A nanobody against human spectrin SPTBN5

The target is a segment of the human non-erythrocytic spectrin beta chain 5 (SPTBN5).

Target sequence: TPTMEGSLEFKQHLLPGGRQPSSSSWDSCRGNLQGSSLSLFLDERMAAEKVASIALLDLTGARCERLRGRHGRKHTFSLRLTSGAEILFAAPSEEQAESWWRALGSTAA

The site combines strands bearing Phe10, Gln12, Asp27 and Ile54, a serine-rich loop running through Arg19 to Ser25, and a helical stretch around Met46 that leads to Ala52.

The binder is a 123-residue nanobody with the starting sequence: DVQLVESGGGLVQPGGSLRLSCAASGRTFSSYAVGWFRQAPGKEREFIGAISWSGGSTYYAVSEKGRFTISRDNSKNTLYLQMNSLRPEDTAVYYCAAEPYLGYELPTEYDYWGQGTLVTVSS

The predicted pose of the binder on its target:
Amino acid sequence: TPTMEGSLEFKQHLLPGGRQPSSSSWDSCRGNLQGSSLSLFLDERMAAEKVASIALLDLTGARCERLRGRHGRKHTFSLRLTSGAEILFAAPSEEQAESWWRALGSTAA
Amino acid sequence: DVQLVESGGGLVQPGGSLRLSCAASGRTFSSYAVGWFRQAPGKEREFIGAISWSGGSTYYAVSEKGRFTISRDNSKNTLYLQMNSLRPEDTAVYYCAAEPYLGYELPTEYDYWGQGTLVTVSS
């Protein structure tokens, strides 16, 4: 049973090791938080089938911050992983961004 | 599942250009990030770069500064590696690989691999 799930947009801000990508843009996904893992799926159908996730993120030791509308989106937060990777997320509403931020914060150390 | 087949390798002169293709089988191609790797004789497999499932994000190894470009055409289930200003040190077998994450640089993170295509840069 997932702790939280829903539609998100995400953008790779920093790669593992803290390196900048050569280019990056926002992509849509369906997020599914379960245990200490956040899975990103291409869409709702793929999330329901739990097959071929487009990302699986280990939240152990991660940090989650509210960004208040940065990078061309309004309802944003960031997730900094212990690997040095940083991923930006945008939710469809401020209420959903707050819910994600709280859920991710309680999962990360 | 995804099956990957590289093509476009061959003999090229130093300073030349070559475009490699990676053809994907099946309809799941658009849900995977794809990485390009190479392996020269006697060396470890080296990460070149990766591209997200949508093509919206690309990543390159720090050592690959401006010579190589990764792209994808999801309508043709094909990925490309454009290599310019080729040098003899670029001689290697080039592989494409797929994984459901955001395109990590470690080979052990990739679930599907092509057979490889040989690129020889020599006079």

Each chain is numbered sequentially, without an antibody numbering scheme. All structures and outcomes here are computed predictions, and none comes from an assay. Each variant is built on the best design so far, the incumbent, and every substitution is in the binder. The first incumbent is the starting design, which cannot be placed reliably on the target.

The first variant has glycine in place of Tyr101, in the binding loop CDR3, and the calculation rates it as poorly as the start. Removing the ring allows more backbone freedom but yields no reliable binding geometry. The starting design stays.

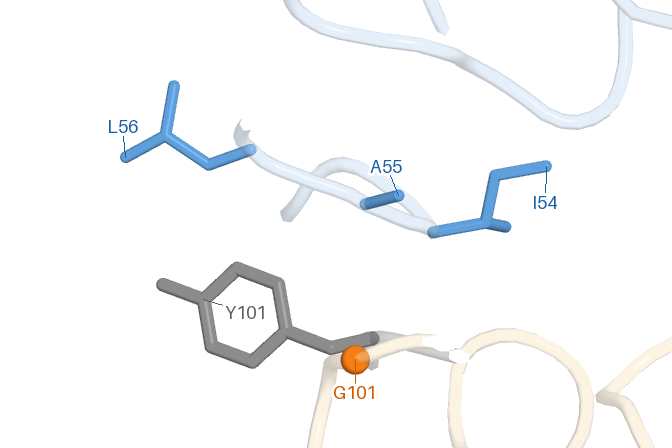
Glycine in place of Tyr101, with the old side chain gray, the new residue orange, and target Ile54, Ala55 and Leu56 blue. Here and below, any dashes link polar atoms that lie close in one sampled model; the text goes by what most predictions agree on, which may be fewer bonds.

Serine in place of Pro100, glycine in place of Tyr101 and tyrosine in place of Gly103 together leave the calculation indifferent. Loosening CDR3 and moving its tyrosine still gives no trustworthy interface, and the variant is set aside.

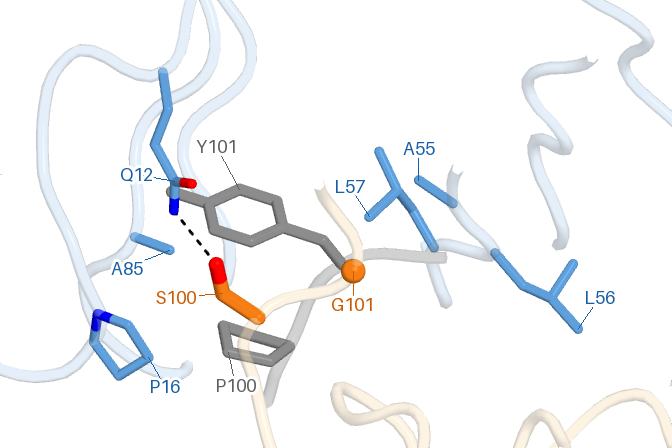
Serine in place of Pro100 and glycine in place of Tyr101, with the old binder overlaid on the new pose, near target Gln12, Pro16 and Leu57.

The next variant puts arginine in place of Ser30 in CDR1, with threonine in place of Pro100, glycine in place of Tyr101, phenylalanine in place of Leu102 and tryptophan in place of Tyr104. It fares as poorly as the start, yet becomes the incumbent. CDR3 now offers different aromatic surfaces, but their placement is too uncertain to interpret.

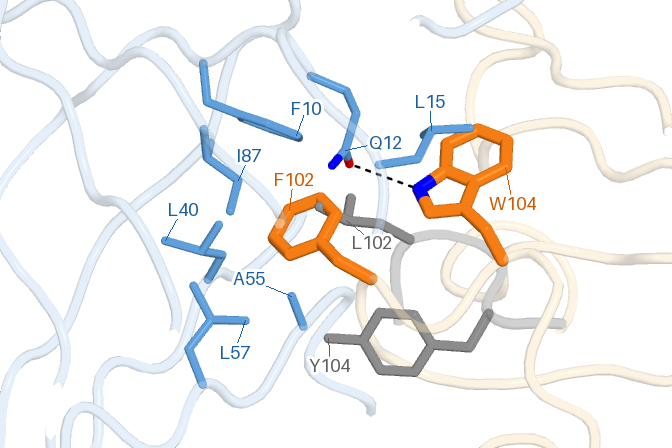
Phenylalanine in place of Leu102 and tryptophan in place of Tyr104, with target Phe10, Gln12, Leu40 and Ile87.

With glutamine in place of Ser31, tyrosine in place of Ser52, tryptophan in place of Tyr59 and tyrosine in place of Thr100, the design is neither favored nor disfavored. Extra bulk across all three binding loops leaves the pose unresolved, and the incumbent stands.

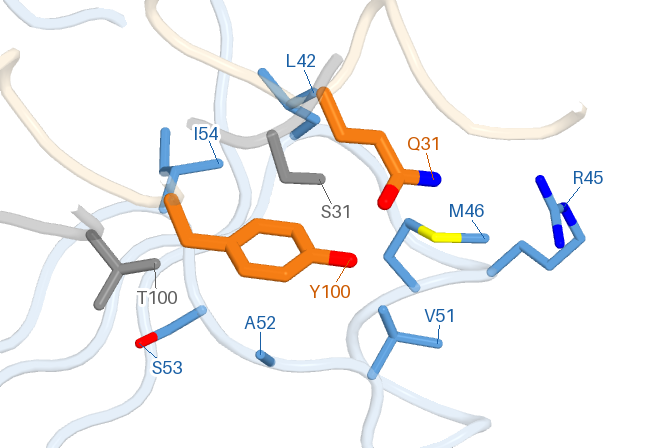
Glutamine in place of Ser31 and tyrosine in place of Thr100, with target Met46, Ala52 and Ile54.

Another variant combines serine in place of Arg30, arginine in place of Ser54, lysine in place of Glu99, serine in place of Thr100 and threonine in place of Gly103. It is strongly favored by the calculation and becomes the incumbent.

A defined interface now appears. In CDR2, binder Arg54 forms a salt bridge with target Asp27, lies against target Leu42, and hydrogen-bonds to the target backbone at Ser28 and Leu42. Serine has neither the reach nor the charge for this. Binder Ser100 rests on target Ile54, Ser30 and Thr103 only graze the target, and Lys99 makes no lasting contact. The arginine is a plausible contributor, but its share cannot be separated from the others.

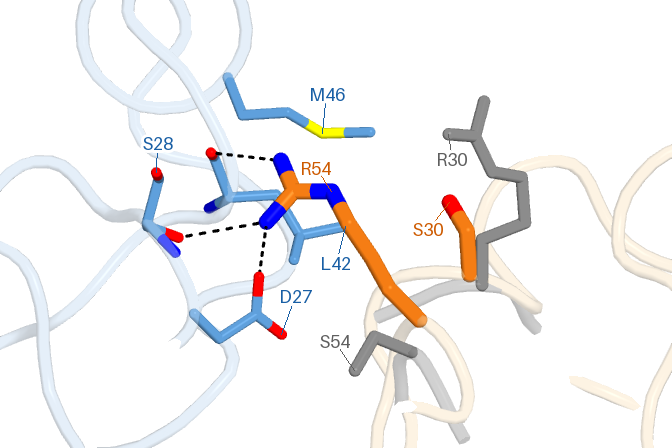
Arginine in place of Ser54 and serine in place of Arg30, with target Asp27, Ser28, Leu42 and Met46.

Threonine in place of Ser31 with methionine in place of Val34, both in CDR1, is disfavored and dropped. The threonine, with its extra methyl group, settles against target Met46, Ala52 and Ile54, which serine only brushes. Binder position 34 stays out of contact. Elsewhere, despite some new contacts, binder Trp104 loses its hydrogen bond to target Gln12 and binder Val62 leaves target Arg19. Closer local packing may thus come at a cost across the interface.

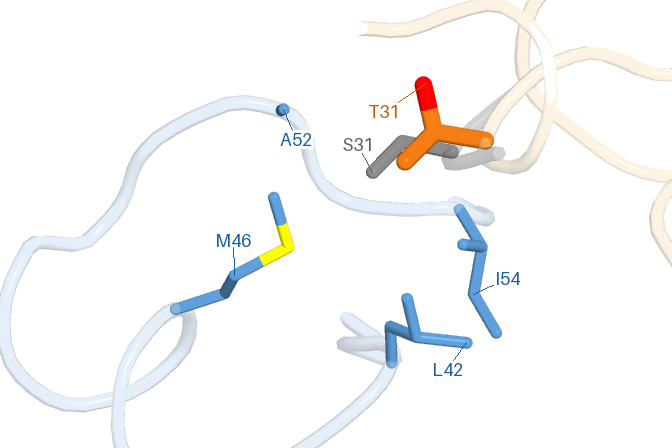
Threonine in place of Ser31, with target Leu42, Met46, Ala52 and Ile54.

Alanine in place of Ser52 with phenylalanine in place of Trp104 is disfavored by the calculation, and the incumbent is kept. The pose becomes uncertain again. Binder Trp104 both touches and hydrogen-bonds to target Gln12, and phenylalanine lacks its ring NH donor. That loss may matter, although binder Ser52, which has no stable target contact, could also help shape CDR2.

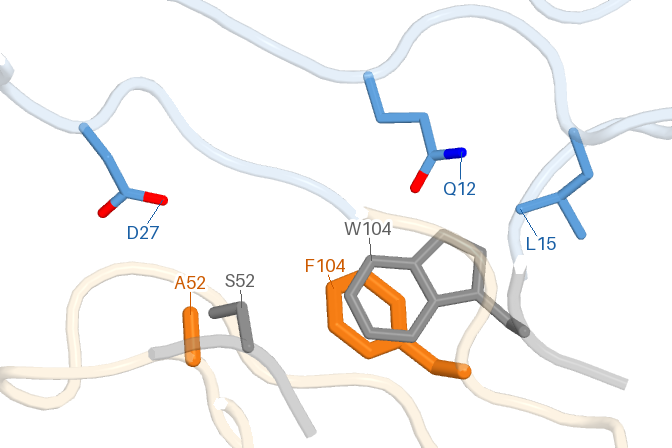
Phenylalanine in place of Trp104 and alanine in place of Ser52, with target Gln12, Leu15 and Asp27.

Glycine in place of both Ala33 in CDR1 and Ala50 in CDR2 is strongly favored, and the pair is carried forward. Neither position holds a target contact before or after. Binder Tyr32 gains packing against target Ala52, while binder Ser57 loses contacts with target Ser24. These shifts hardly explain so large a gain; removing two methyl groups may let neighboring residues settle better.

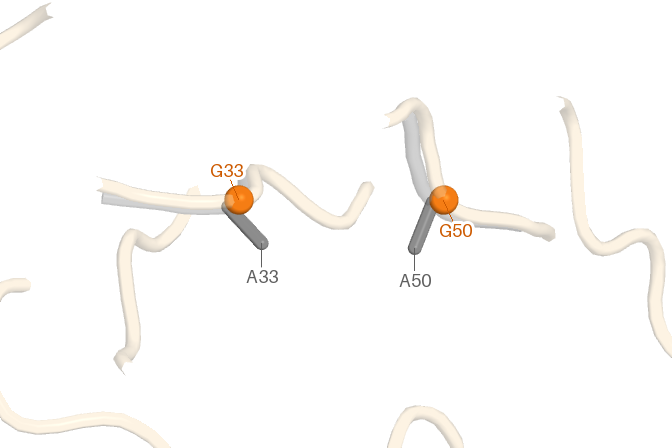
Glycine in place of Ala33 and Ala50, with no target residue near enough to draw.

Phenylalanine in place of Arg27, alanine in place of Gly33 and methionine in place of Val34 make a CDR1 variant that is disfavored and discarded. Binder Arg27 pairs with target Glu49, despite the nearby positive charge of target Arg45, whereas phenylalanine finds no steady partner. Positions 33 and 34 remain off the interface, but binder Thr28 and Tyr32 lose their hold on target Ala52. Either the lost charge pair or a shifted loop could be responsible.

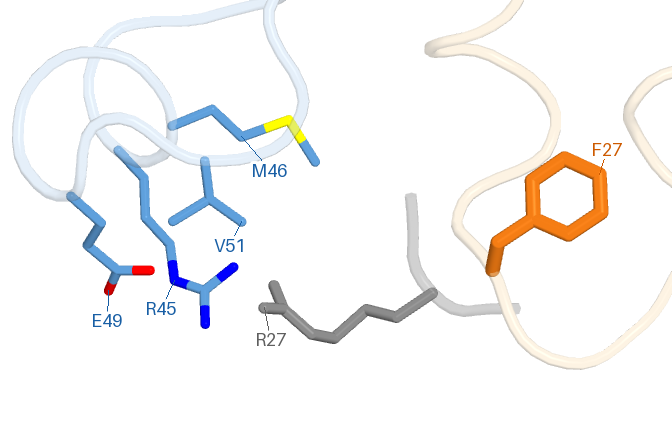
Phenylalanine in place of Arg27, with target Arg45, Met46, Glu49 and Val51.

Alanine in place of both Gly33 and Gly50, with methionine in place of Ser52, is strongly disfavored, so the glycines stay. The alanines make no steady target contact. The methionine just reaches target Phe10 and Ile54, while binder Trp53 loses its packing against both. New hydrogen bonds elsewhere apparently do not compensate. The result suggests crowding and agrees with the earlier gain from the glycine pair, though methionine may add its own penalty.

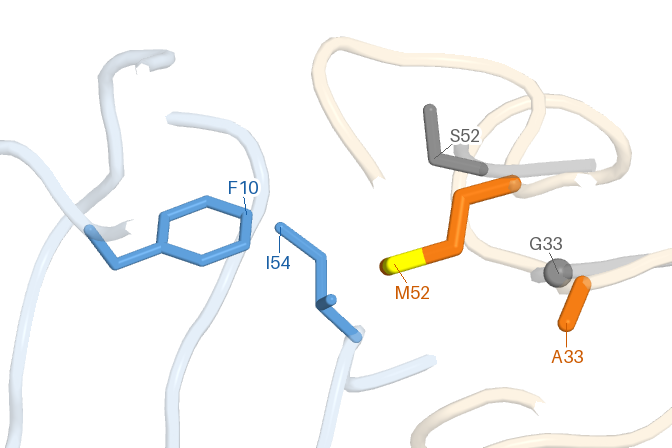
Methionine in place of Ser52 and alanine in place of Gly33, with target Phe10 and Ile54.

Arginine in place of Ser30 with serine in place of Thr103 is favored by the calculation and gives a new incumbent. Binder position 30 only skims target Leu42 with either residue, and the smaller Ser103 loosens the contact with target Pro16. Binder Ser31 gains a hydrogen bond to the backbone of target Ala52, while binder Arg54 loses one to that of target Leu42. The contacts offer no clear reason for the gain.

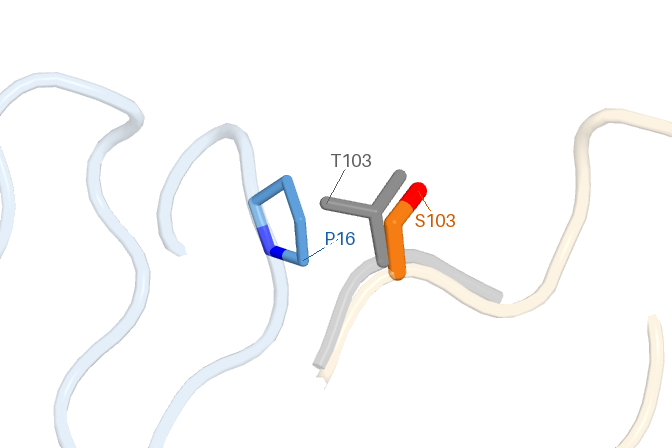
Serine in place of Thr103, with target Pro16.

Threonine in place of both Ser57 and Ser100 comes out about even, and the serines are retained. Binder position 57 trades contacts with target Ser24 and Ser25 for packing against target Pro21, while position 100 still only brushes the target. Binder Tyr59 and Trp104 gain packing, but the salt bridge from binder Glu105 to target Arg19 disappears. Added packing seems to offset lost polar contacts.

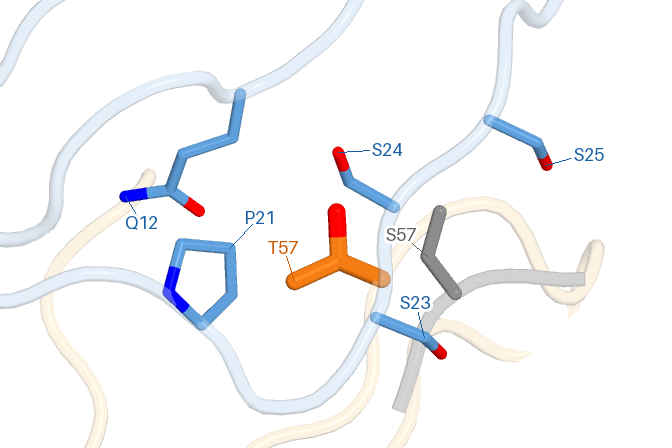
Threonine in place of Ser57, with target Pro21, Ser23, Ser24 and Ser25.

Serine in place of Arg30, methionine in place of Val34 and threonine in place of Ser103 are together disfavored and not adopted. This is the previous incumbent with Met34 added. Binder Thr103 again presses on target Pro16, but binder Arg27 and Tyr32 part from target Glu49 and Ala52, respectively. Since the previous incumbent has both contacts, the methionine may disturb CDR1 without itself engaging the target.

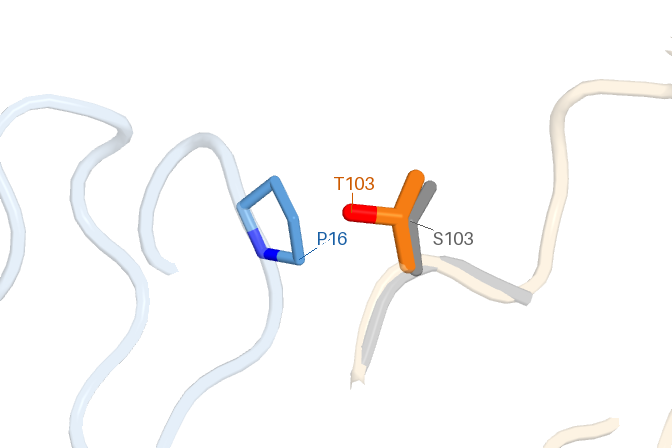
Threonine in place of Ser103, with target Pro16.

Valine in place of the framework residue Glu64, with threonine in place of Ser100, is disfavored, leaving the incumbent unchanged. Neither residue at position 64 engages the target. Binder Thr100 sits more firmly on target Ile54, and binder Arg30 gains a salt bridge to target Asp43 while approaching the like-charged target Arg45. Meanwhile binder Thr58 and Tyr60 lose contacts with target Ser22, and binder Tyr32 leaves target Ala52. Thr100 also occurs in a neutral variant, which casts some suspicion on the valine without isolating it.

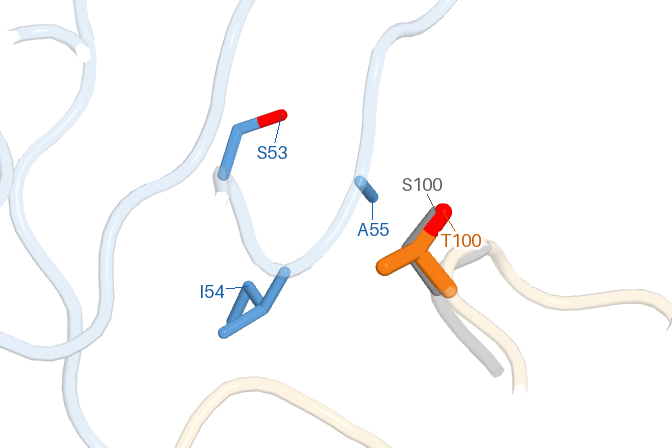
Threonine in place of Ser100, with target Ser53, Ile54 and Ala55.

The best design overall is the variant that adds Arg30 and Ser103 to the design with the glycine pair. It differs from the start by Arg30, Gly33, Gly50, Arg54, Lys99, Ser100, Gly101, Phe102, Ser103 and Trp104. The calculation strongly favors it over the start and predicts its interface with confidence.

Its sequence is: DVQLVESGGGLVQPGGSLRLSCAASGRTFRSYGVGWFRQAPGKEREFIGGISWRGGSTYYAVSEKGRFTISRDNSKNTLYLQMNSLRPEDTAVYYCAAKSGFSWELPTEYDYWGQGTLVTVSS

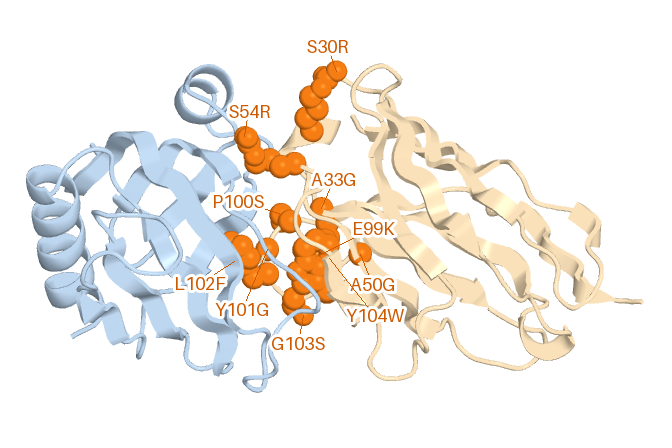
The whole complex, with the target pale blue, the binder pale orange, and side chains that differ from the start as orange spheres.

The predictions favor a binder that meets this target's hydrophobic patch with an aromatic ring and its polar surroundings with matched partners. Binder Phe102 nestles among target Phe10, Leu40, Ala55, Leu57 and Ile87, although no variant tests it alone. Beside it, binder Gly101 pairs backbones with target Ile54, and binder Trp104 hydrogen-bonds to target Gln12. Binder Arg27, Arg54 and Glu105 supply opposite charges to target Glu49, Asp27 and Arg19, respectively. Binder residues 56 to 60 follow the target's serine-rich loop through backbone and hydroxyl hydrogen bonds, while binder Thr28, Ser31 and Tyr32 gather around target Ala52.

Behind these contacts, the predictions favor glycine at binder positions 33 and 50 as a pair. They disfavor the variants that carry Met34, replace Ser52 or Glu64, or put phenylalanine in place of Arg27 or Trp104, though each of these comes with other substitutions. Tighter packing at one position is best avoided when it costs the rest of the modelled interface.